Researcher: The target is an OmpR/PhoB-type domain-containing protein from Klebsiella: MLEEESVCHSEPTLYTIEGNIHFCPNENTLRNVIDGRTVTLLSTASECFKILIENQGRVISRDEMKELVWGKRGVIVSSNTFYQNMLNLRRGLKKVGAGKRLISTHYGKGVTIDNGLDITPIVTSVSNCSNL

The starting nanobody, numbered sequentially along its chain, is: QVQLQESGGGLVQAGGSLRLSCAASGSTSGIKIMGWYRQAPGKEREFVAAITSYGTIFYRDSVKGRFTISRDNAKNTVYLQMNSLKPEDTAVYYCAAFLIIRGRFYEYWGQGTQVTVSS

Computed backbone of the complex, before any changes:
Amino acid sequence: MLEEESVCHSEPTLYTIEGNIHFCPNENTLRNVIDGRTVTLLSTASECFKILIENQGRVISRDEMKELVWGKRGVIVSSNTFYQNMLNLRRGLKKVGAGKRLISTHYGKGVTIDNGLDITPIVTSVSNCSNL
Amino acid sequence: QVQLQESGGGLVQAGGSLRLSCAASGSTSGIKIMGWYRQAPGKEREFVAAITSYGTIFYRDSVKGRFTISRDNAKNTVYLQMNSLKPEDTAVYYCAAFLIIRGRFYEYWGQGTQVTVSS
Repeated sequence: MLEEESVCHSEPTLYTIEGNIHFCPNENTLRNVIDGRTVTLLSTASECFKILIENQGRVISRDEMKELVWGKRGVIVSSNTFYQNMLNLRRGLKKVGAGKRLISTHYGKGVTIDNGLDITPIVTSVSNCSNL
Repeated sequence: QVQLQESGGGLVQAGGSLRLSCAASGSTSGIKIMGWYRQAPGKEREFVAAITSYGTIFYRDSVKGRFTISRDNAKNTVYLQMNSLKPEDTAVYYCAAFLIIRGRFYEYWGQGTQVTVSS
């Protein structure tokens, strides 16, 4: 018997970025699978990254990101909070050896991830990313 | 399935050179990373060098400047040129390939090739 409910949970357990960086949204982690370097992101920075990945190539404005991440919790935050989360994310990516310019800033418009990056979701029935 | 076949190991004097090869065969279209790891007796396996399908190269710090990884895309083969070898480089060297096929992540490993550097 095929259990169709497992197919309905097709949300990725993790994303692979350019083949070597594993991003696990559920654990807020970045890992370089080549050498094992691992960073834990702020949970809200991780949410920002997931949104950018899921909208790859689309410029997400600061105000839209603030609504999607904090507004959904009923929390109003300053633009400084957004920029600190982008900084946390960029620093985490650098620490695990991600290539330059994964996240581009478009001044006055927002941030984006270039369509040319190979970002591939991995879907499993297991919710944790350890030992993948 | 992917099979990895290493070659080029052997015995060499300190300061010498060896070139390792790893040929990938089978269902190779999903390979994202190929690289080299090594394991000395009584030690954990450690990263040596890797190259991604996009050409990004990584080295363990202790081998930078001495080892060079390269890839022949037409042959699905990676090479490790090992120069200025030291006794500390003595280990079994394993080729690894990391793949994504239909949303699943796979690791394949070769059987290993012995590199012995005599003082």

Modeller: All structures and binding effects here are computed predictions, not measurements.

Researcher: What does F105L do in the binder's CDR3?

Modeller: The modelled interaction gets weaker. Phe105 rests against target His22 and Leu132. With leucine there is no reliable binding pose, so any loss of those contacts is only an inference.

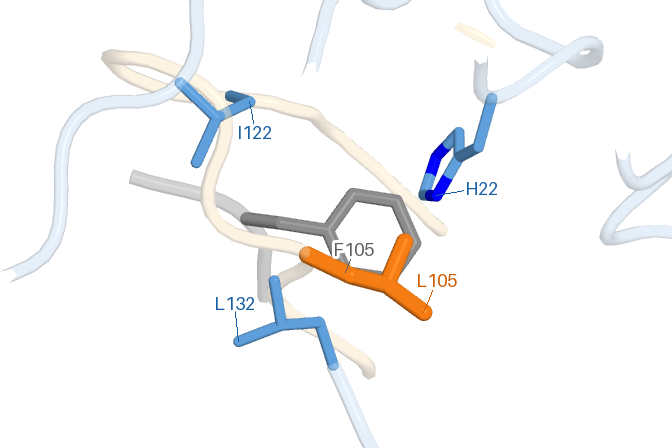
F105L overlaid on the parent's pose, with the old side chain gray, the new one orange, and target His22, Ile122 and Leu132 blue. Only one of the repeated predictions is pictured each time, with dashes for its possible hydrogen bonds; the text follows the consensus of the predictions, so the two can differ.

Researcher: And T52N, in CDR2?

Modeller: This candidate is less likely to bind, by the model. Thr52 only grazes target Glu18, and the mutant cannot be placed with confidence, so the contacts offer no explanation.

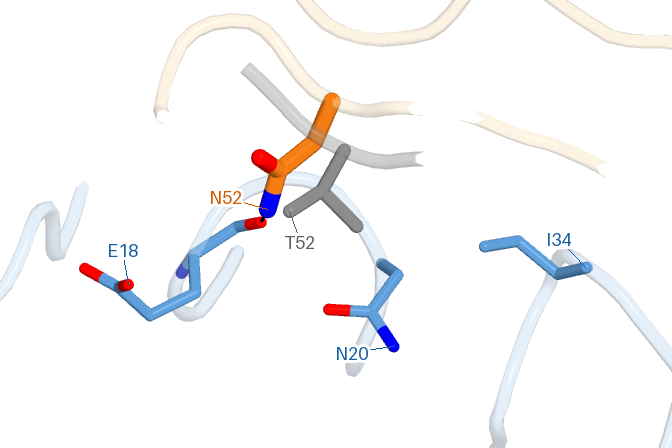
T52N beside target Glu18, Asn20 and Ile34.

Researcher: What about G103R, in CDR3?

Modeller: It strengthens the modelled interaction and becomes the parent, the design that further mutations build on. Arg103 keeps glycine's backbone hydrogen bond with target Val123 and adds packing against that residue and Pro121. Its long side chain plausibly supplies surface that glycine lacks.

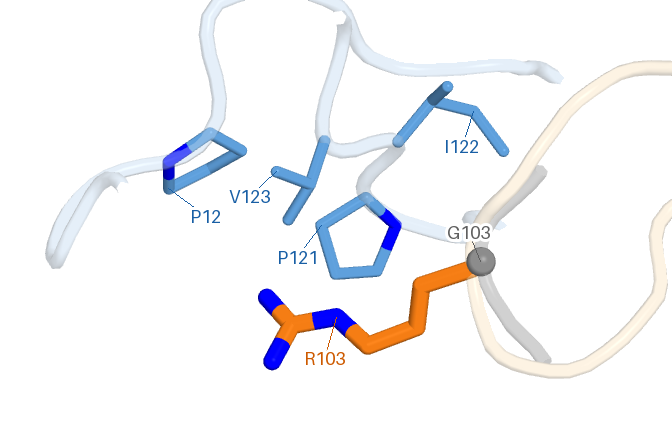
G103R with target Pro121, Ile122 and Val123.

Researcher: What does F105L do on this parent?

Modeller: Here the modelled interaction gets stronger, and the mutation is kept. In this parent Phe105 contacts only target His22, whereas Leu105 also reaches the hydrophobic target Ile122. The same mutation hurts with Gly103 in the binder, so its value seems to depend on the surrounding loop.

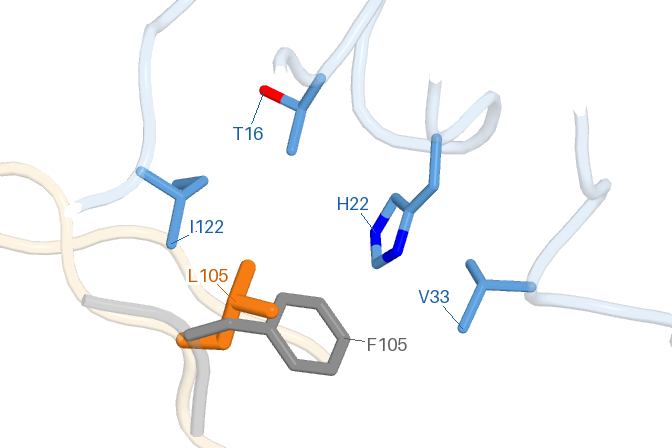
F105L with target Thr16, His22, Val33 and Ile122.

Researcher: How does K32G/I100L/L105F fare?

Modeller: The modelled interaction is far weaker. In the parent, CDR1's Lys32 forms a salt bridge with target Asp118, while Ile100 and Leu105 in CDR3 cover target Thr16, His22 and Ile122. No dependable pose emerges. Glycine cannot form that bridge, but no single mutation can be blamed.

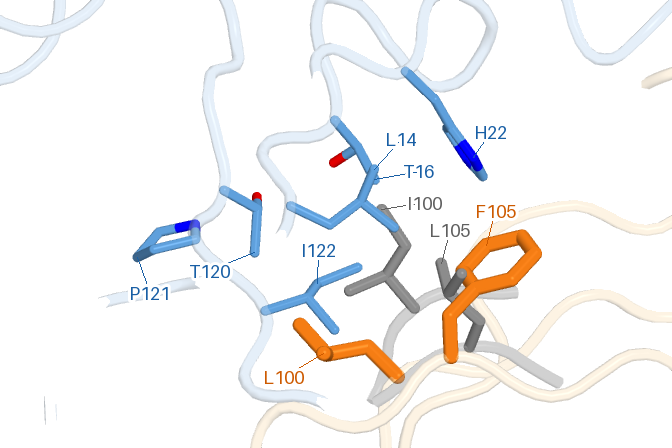
L105F and I100L near target Thr16, His22 and Ile122.

Researcher: And I33W/T56R/R103S, one in each CDR?

Modeller: By the model it is more likely to bind, making it the new parent. Trp33 keeps isoleucine's contacts with target Asn20 and Ile34 and trades Gly19 for Val33. Arg56 reaches target Gly99, where threonine has no steady partner. Ser103 retains a hydrogen bond to the target's Pro121 backbone but loses arginine's other contacts. Which change supplies the gain is unresolved.

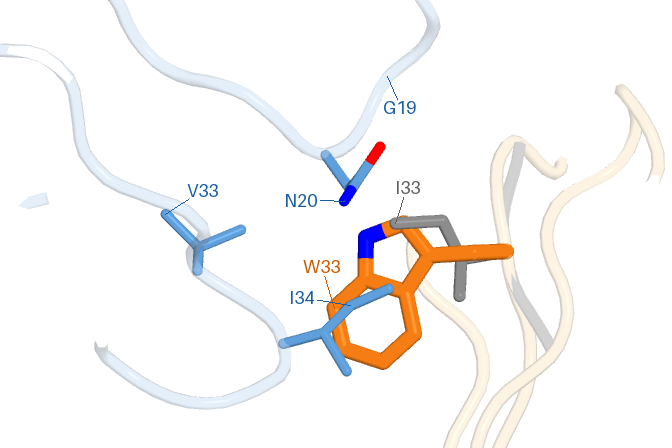
I33W against target Gly19, Asn20, Val33 and Ile34.

Researcher: What happens with K32L/W33H/R56N?

Modeller: Predicted binding becomes much less likely, with no trustworthy pose. Leucine cannot pair with target Asp118 as lysine does, and the smaller side chains at binder positions 33 and 56 may give up packing. Any of these could contribute.

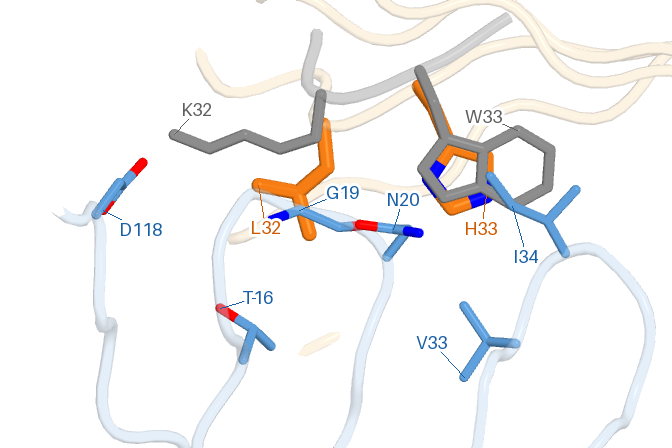
W33H and K32L near target Asn20, Ile34 and Asp118.

Researcher: And W33N alone?

Modeller: That weakens the modelled interaction sharply. Asn33 hydrogen-bonds to the target's Gly19 backbone and still touches Ile34, but loses tryptophan's packing on target Asn20 and Val33. Binder Ile100 gains target Thr120. Apparently these additions cannot replace a larger hydrophobic side chain.

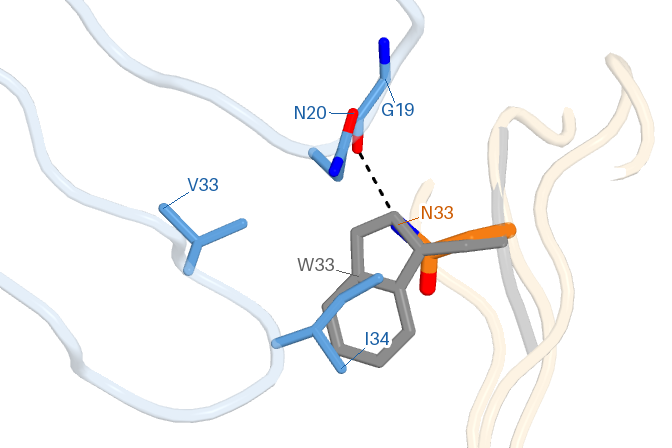
W33N with target Gly19, Asn20, Val33 and Ile34.

Researcher: What about W33Y/T52S/F58Y?

Modeller: The model makes this candidate far less likely to bind. All three original residues lie by target Asn20 and Ile34, though Thr52 only brushes them. Changing them together may disturb a shared surface, but the pose is too uncertain to tell.

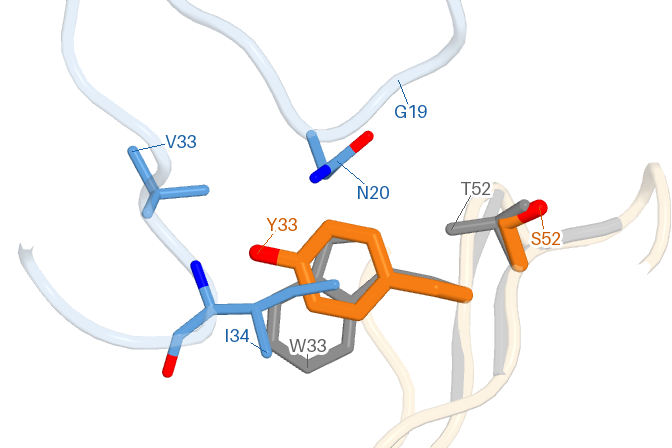
W33Y and T52S overlaid on the parent's pose, near target Asn20, Val33 and Ile34.

Researcher: How about R56H/I100L?

Modeller: The modelled interaction gets much weaker. His56 loses arginine's contact with target Gly99 and merely skims Glu18. Leu100 keeps target Ile122 but shifts from Thr16 to Thr120. Shorter reach, altered branching or both could be responsible.

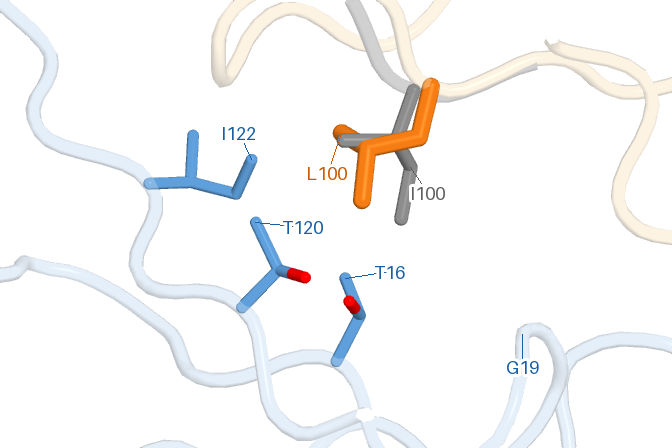
I100L among target Thr16, Thr120 and Ile122.

Researcher: And A50V/F58Y/S103G?

Modeller: Binding is far less likely, by the model, and the pose is unresolved. In the parent, Ala50 and Phe58 of CDR2 both sit against target Ile34, and Ser103 bonds to the target's Pro121 backbone. Valine might crowd the interface and glycine might loosen CDR3, but neither effect is isolated.

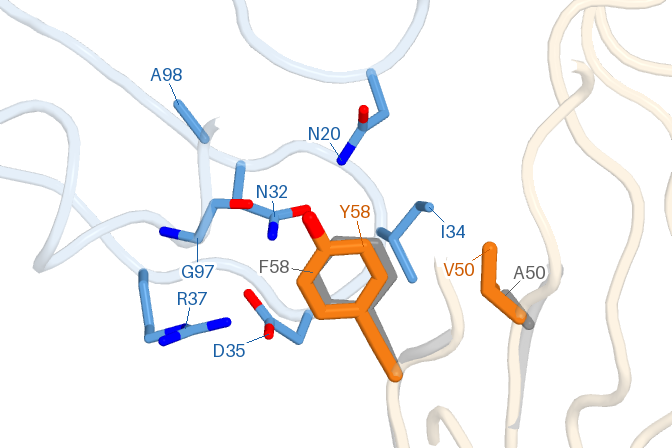
F58Y and A50V overlaid on the parent's pose, near target Asn20, Ile34 and Gly97.

Researcher: What does T52Y/Y54H do to CDR2?

Modeller: It greatly weakens the modelled interaction. Tyr54 lies against target Glu18 and Asp118 and hydrogen-bonds to the latter. Histidine may not reach as far, and tyrosine may be too bulky to replace Thr52. Without a credible pose, both remain guesses.

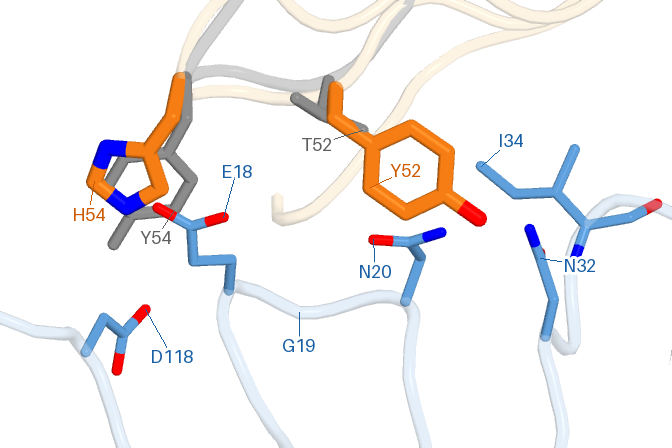
T52Y and Y54H overlaid on the parent's pose, near target Glu18, Asn20 and Asp118.

Researcher: And S103V/R104N, in CDR3?

Modeller: The modelled interaction comes out far weaker. Val103 exchanges serine's bond to target Pro121 for packing and a backbone hydrogen bond with target Val123. Binder position 104 makes only glancing contact either way. These contacts do not readily explain so large a drop.

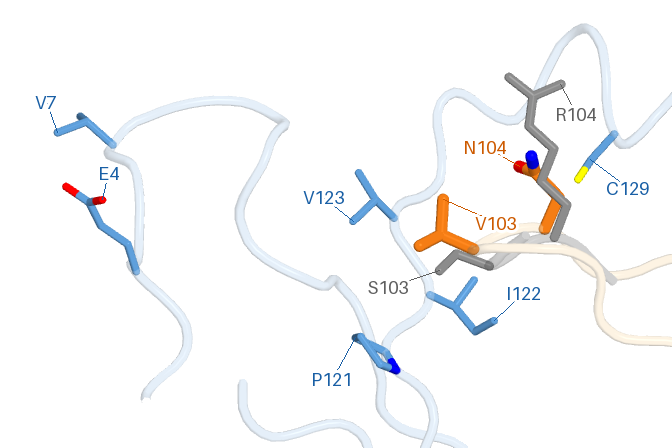
S103V and R104N beside target Pro121, Ile122 and Val123.

Researcher: What about T52A?

Modeller: The candidate is much less likely to bind, by the model, and has no convincing pose. Thr52 hardly touches target Asn20 and Ile34, yet both alanine and asparagine do worse. Perhaps its branched, hydroxyl-bearing side chain helps shape CDR2.

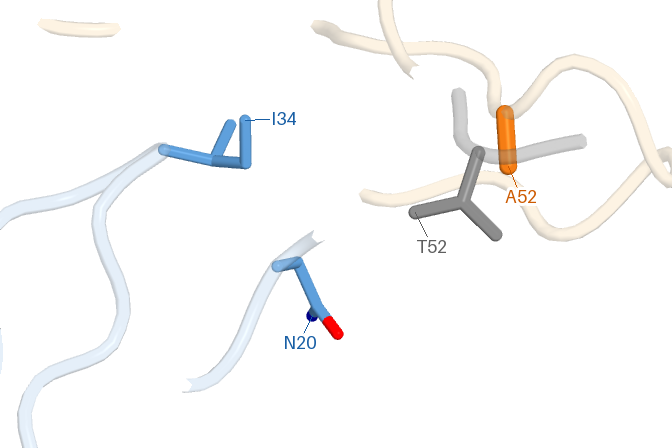
T52A near target Asn20 and Ile34.

Researcher: How does W33I/F58Y fare?

Modeller: The modelled interaction gets stronger, and both mutations carry forward. Ile33 again covers target Gly19, Asn20 and Ile34. Tyr58 keeps phenylalanine's packing, extends to target Gly97, and hydrogen-bonds to that residue's backbone and to target Asn20. Binder Ile100 loses target Ile122. The added hydroxyl plausibly suits this polar edge, but it is not tested alone, and F58Y also appears in two much poorer candidates.

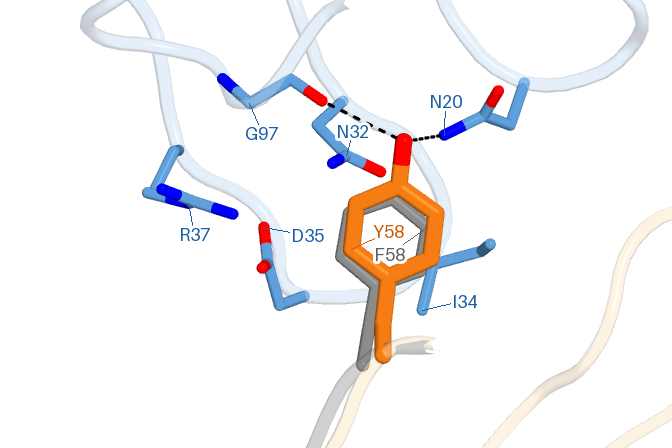
F58Y with target Asn20, Ile34 and Gly97.

Researcher: And Y58Q?

Modeller: A far weaker modelled interaction results. Gln58 hydrogen-bonds to target Asn32 and Asp35 and still touches Ile34, but gives up Asn20 and Gly97. Binder Lys32 and Arg56 also lose packing, although Ile100 gains some. New hydrogen bonds seem a poor substitute for the aromatic ring.

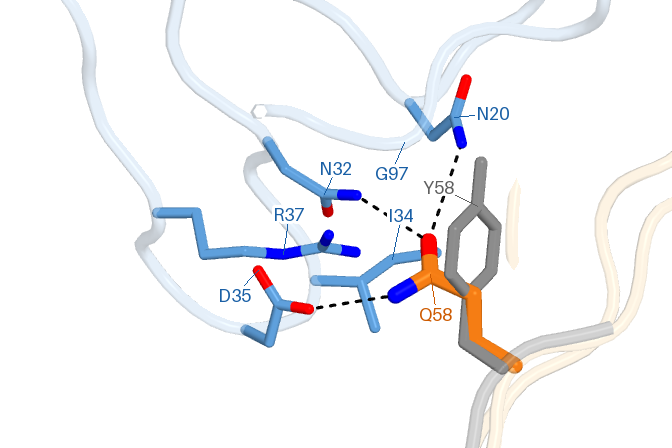
Y58Q among target Asn20, Asn32, Asp35 and Gly97.

Researcher: What does S103W do?

Modeller: It makes binding much less likely, by the model. Trp103 keeps the backbone bond with target Val123 but replaces serine's hydrogen bond to target Pro121 with packing, and binder Arg56 loses target Gly99. Since arginine is tolerated at 103, the rigid ring or the lost bond is a likelier cause than size alone.

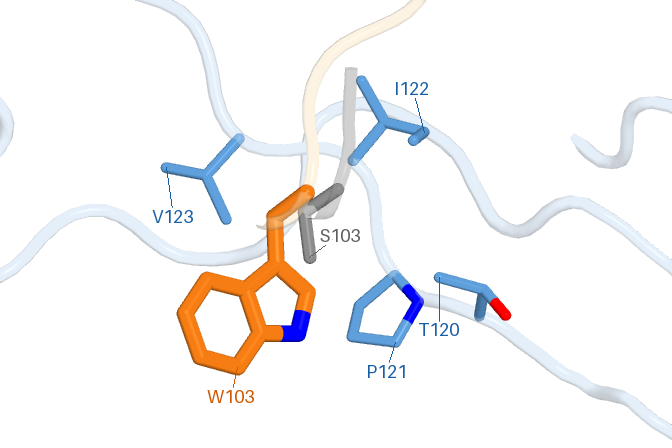
S103W beside target Pro121, Ile122 and Val123.

Researcher: Which candidate is best overall?

Modeller: The one carrying T56R/F58Y/G103S/F105L relative to the start, with a far stronger modelled interaction and a confidently predicted interface: QVQLQESGGGLVQAGGSLRLSCAASGSTSGIKIMGWYRQAPGKEREFVAAITSYGRIYYRDSVKGRFTISRDNAKNTVYLQMNSLKPEDTAVYYCAAFLIIRSRLYEYWGQGTQVTVSS

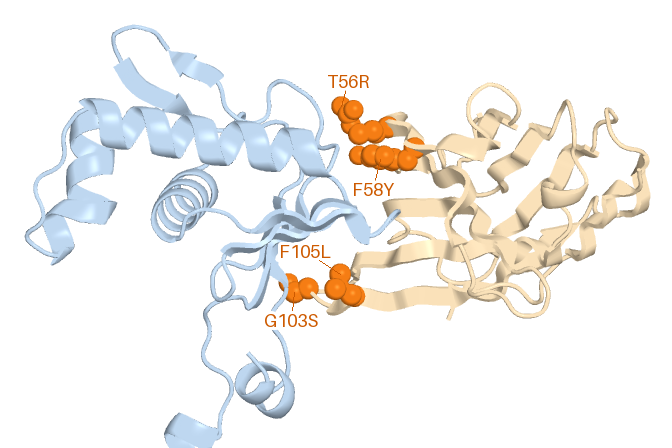
The final complex, with the target pale blue, the binder pale orange and side chains that differ from the start as orange spheres.

Researcher: What does this target want from a binder?

Modeller: The predictions favor hydrophobic cover for target Ile34, supplied by binder Ile33, Phe47, Ala50 and Tyr58, with framework Tyr37 bonding to its backbone. Binder position 33 accepts isoleucine or tryptophan, and 58 suits an aromatic ring, with tyrosine also bonding to target Asn20 and Gly97. Target Asp118 pairs with a positive Lys32 and a hydrogen-bonding Tyr54, though neither is mutated alone. Binder Arg56 reaches target Gly99.

In CDR3, the favored design places aliphatic Ile100 and Leu105 against target Thr16, His22 and Ile122, and Ser103 along the target backbone at Pro121 and Val123. The predictions argue against asparagine at binder position 33, glutamine at 58, tryptophan at 103, and replacing Thr52, however modest its contacts look.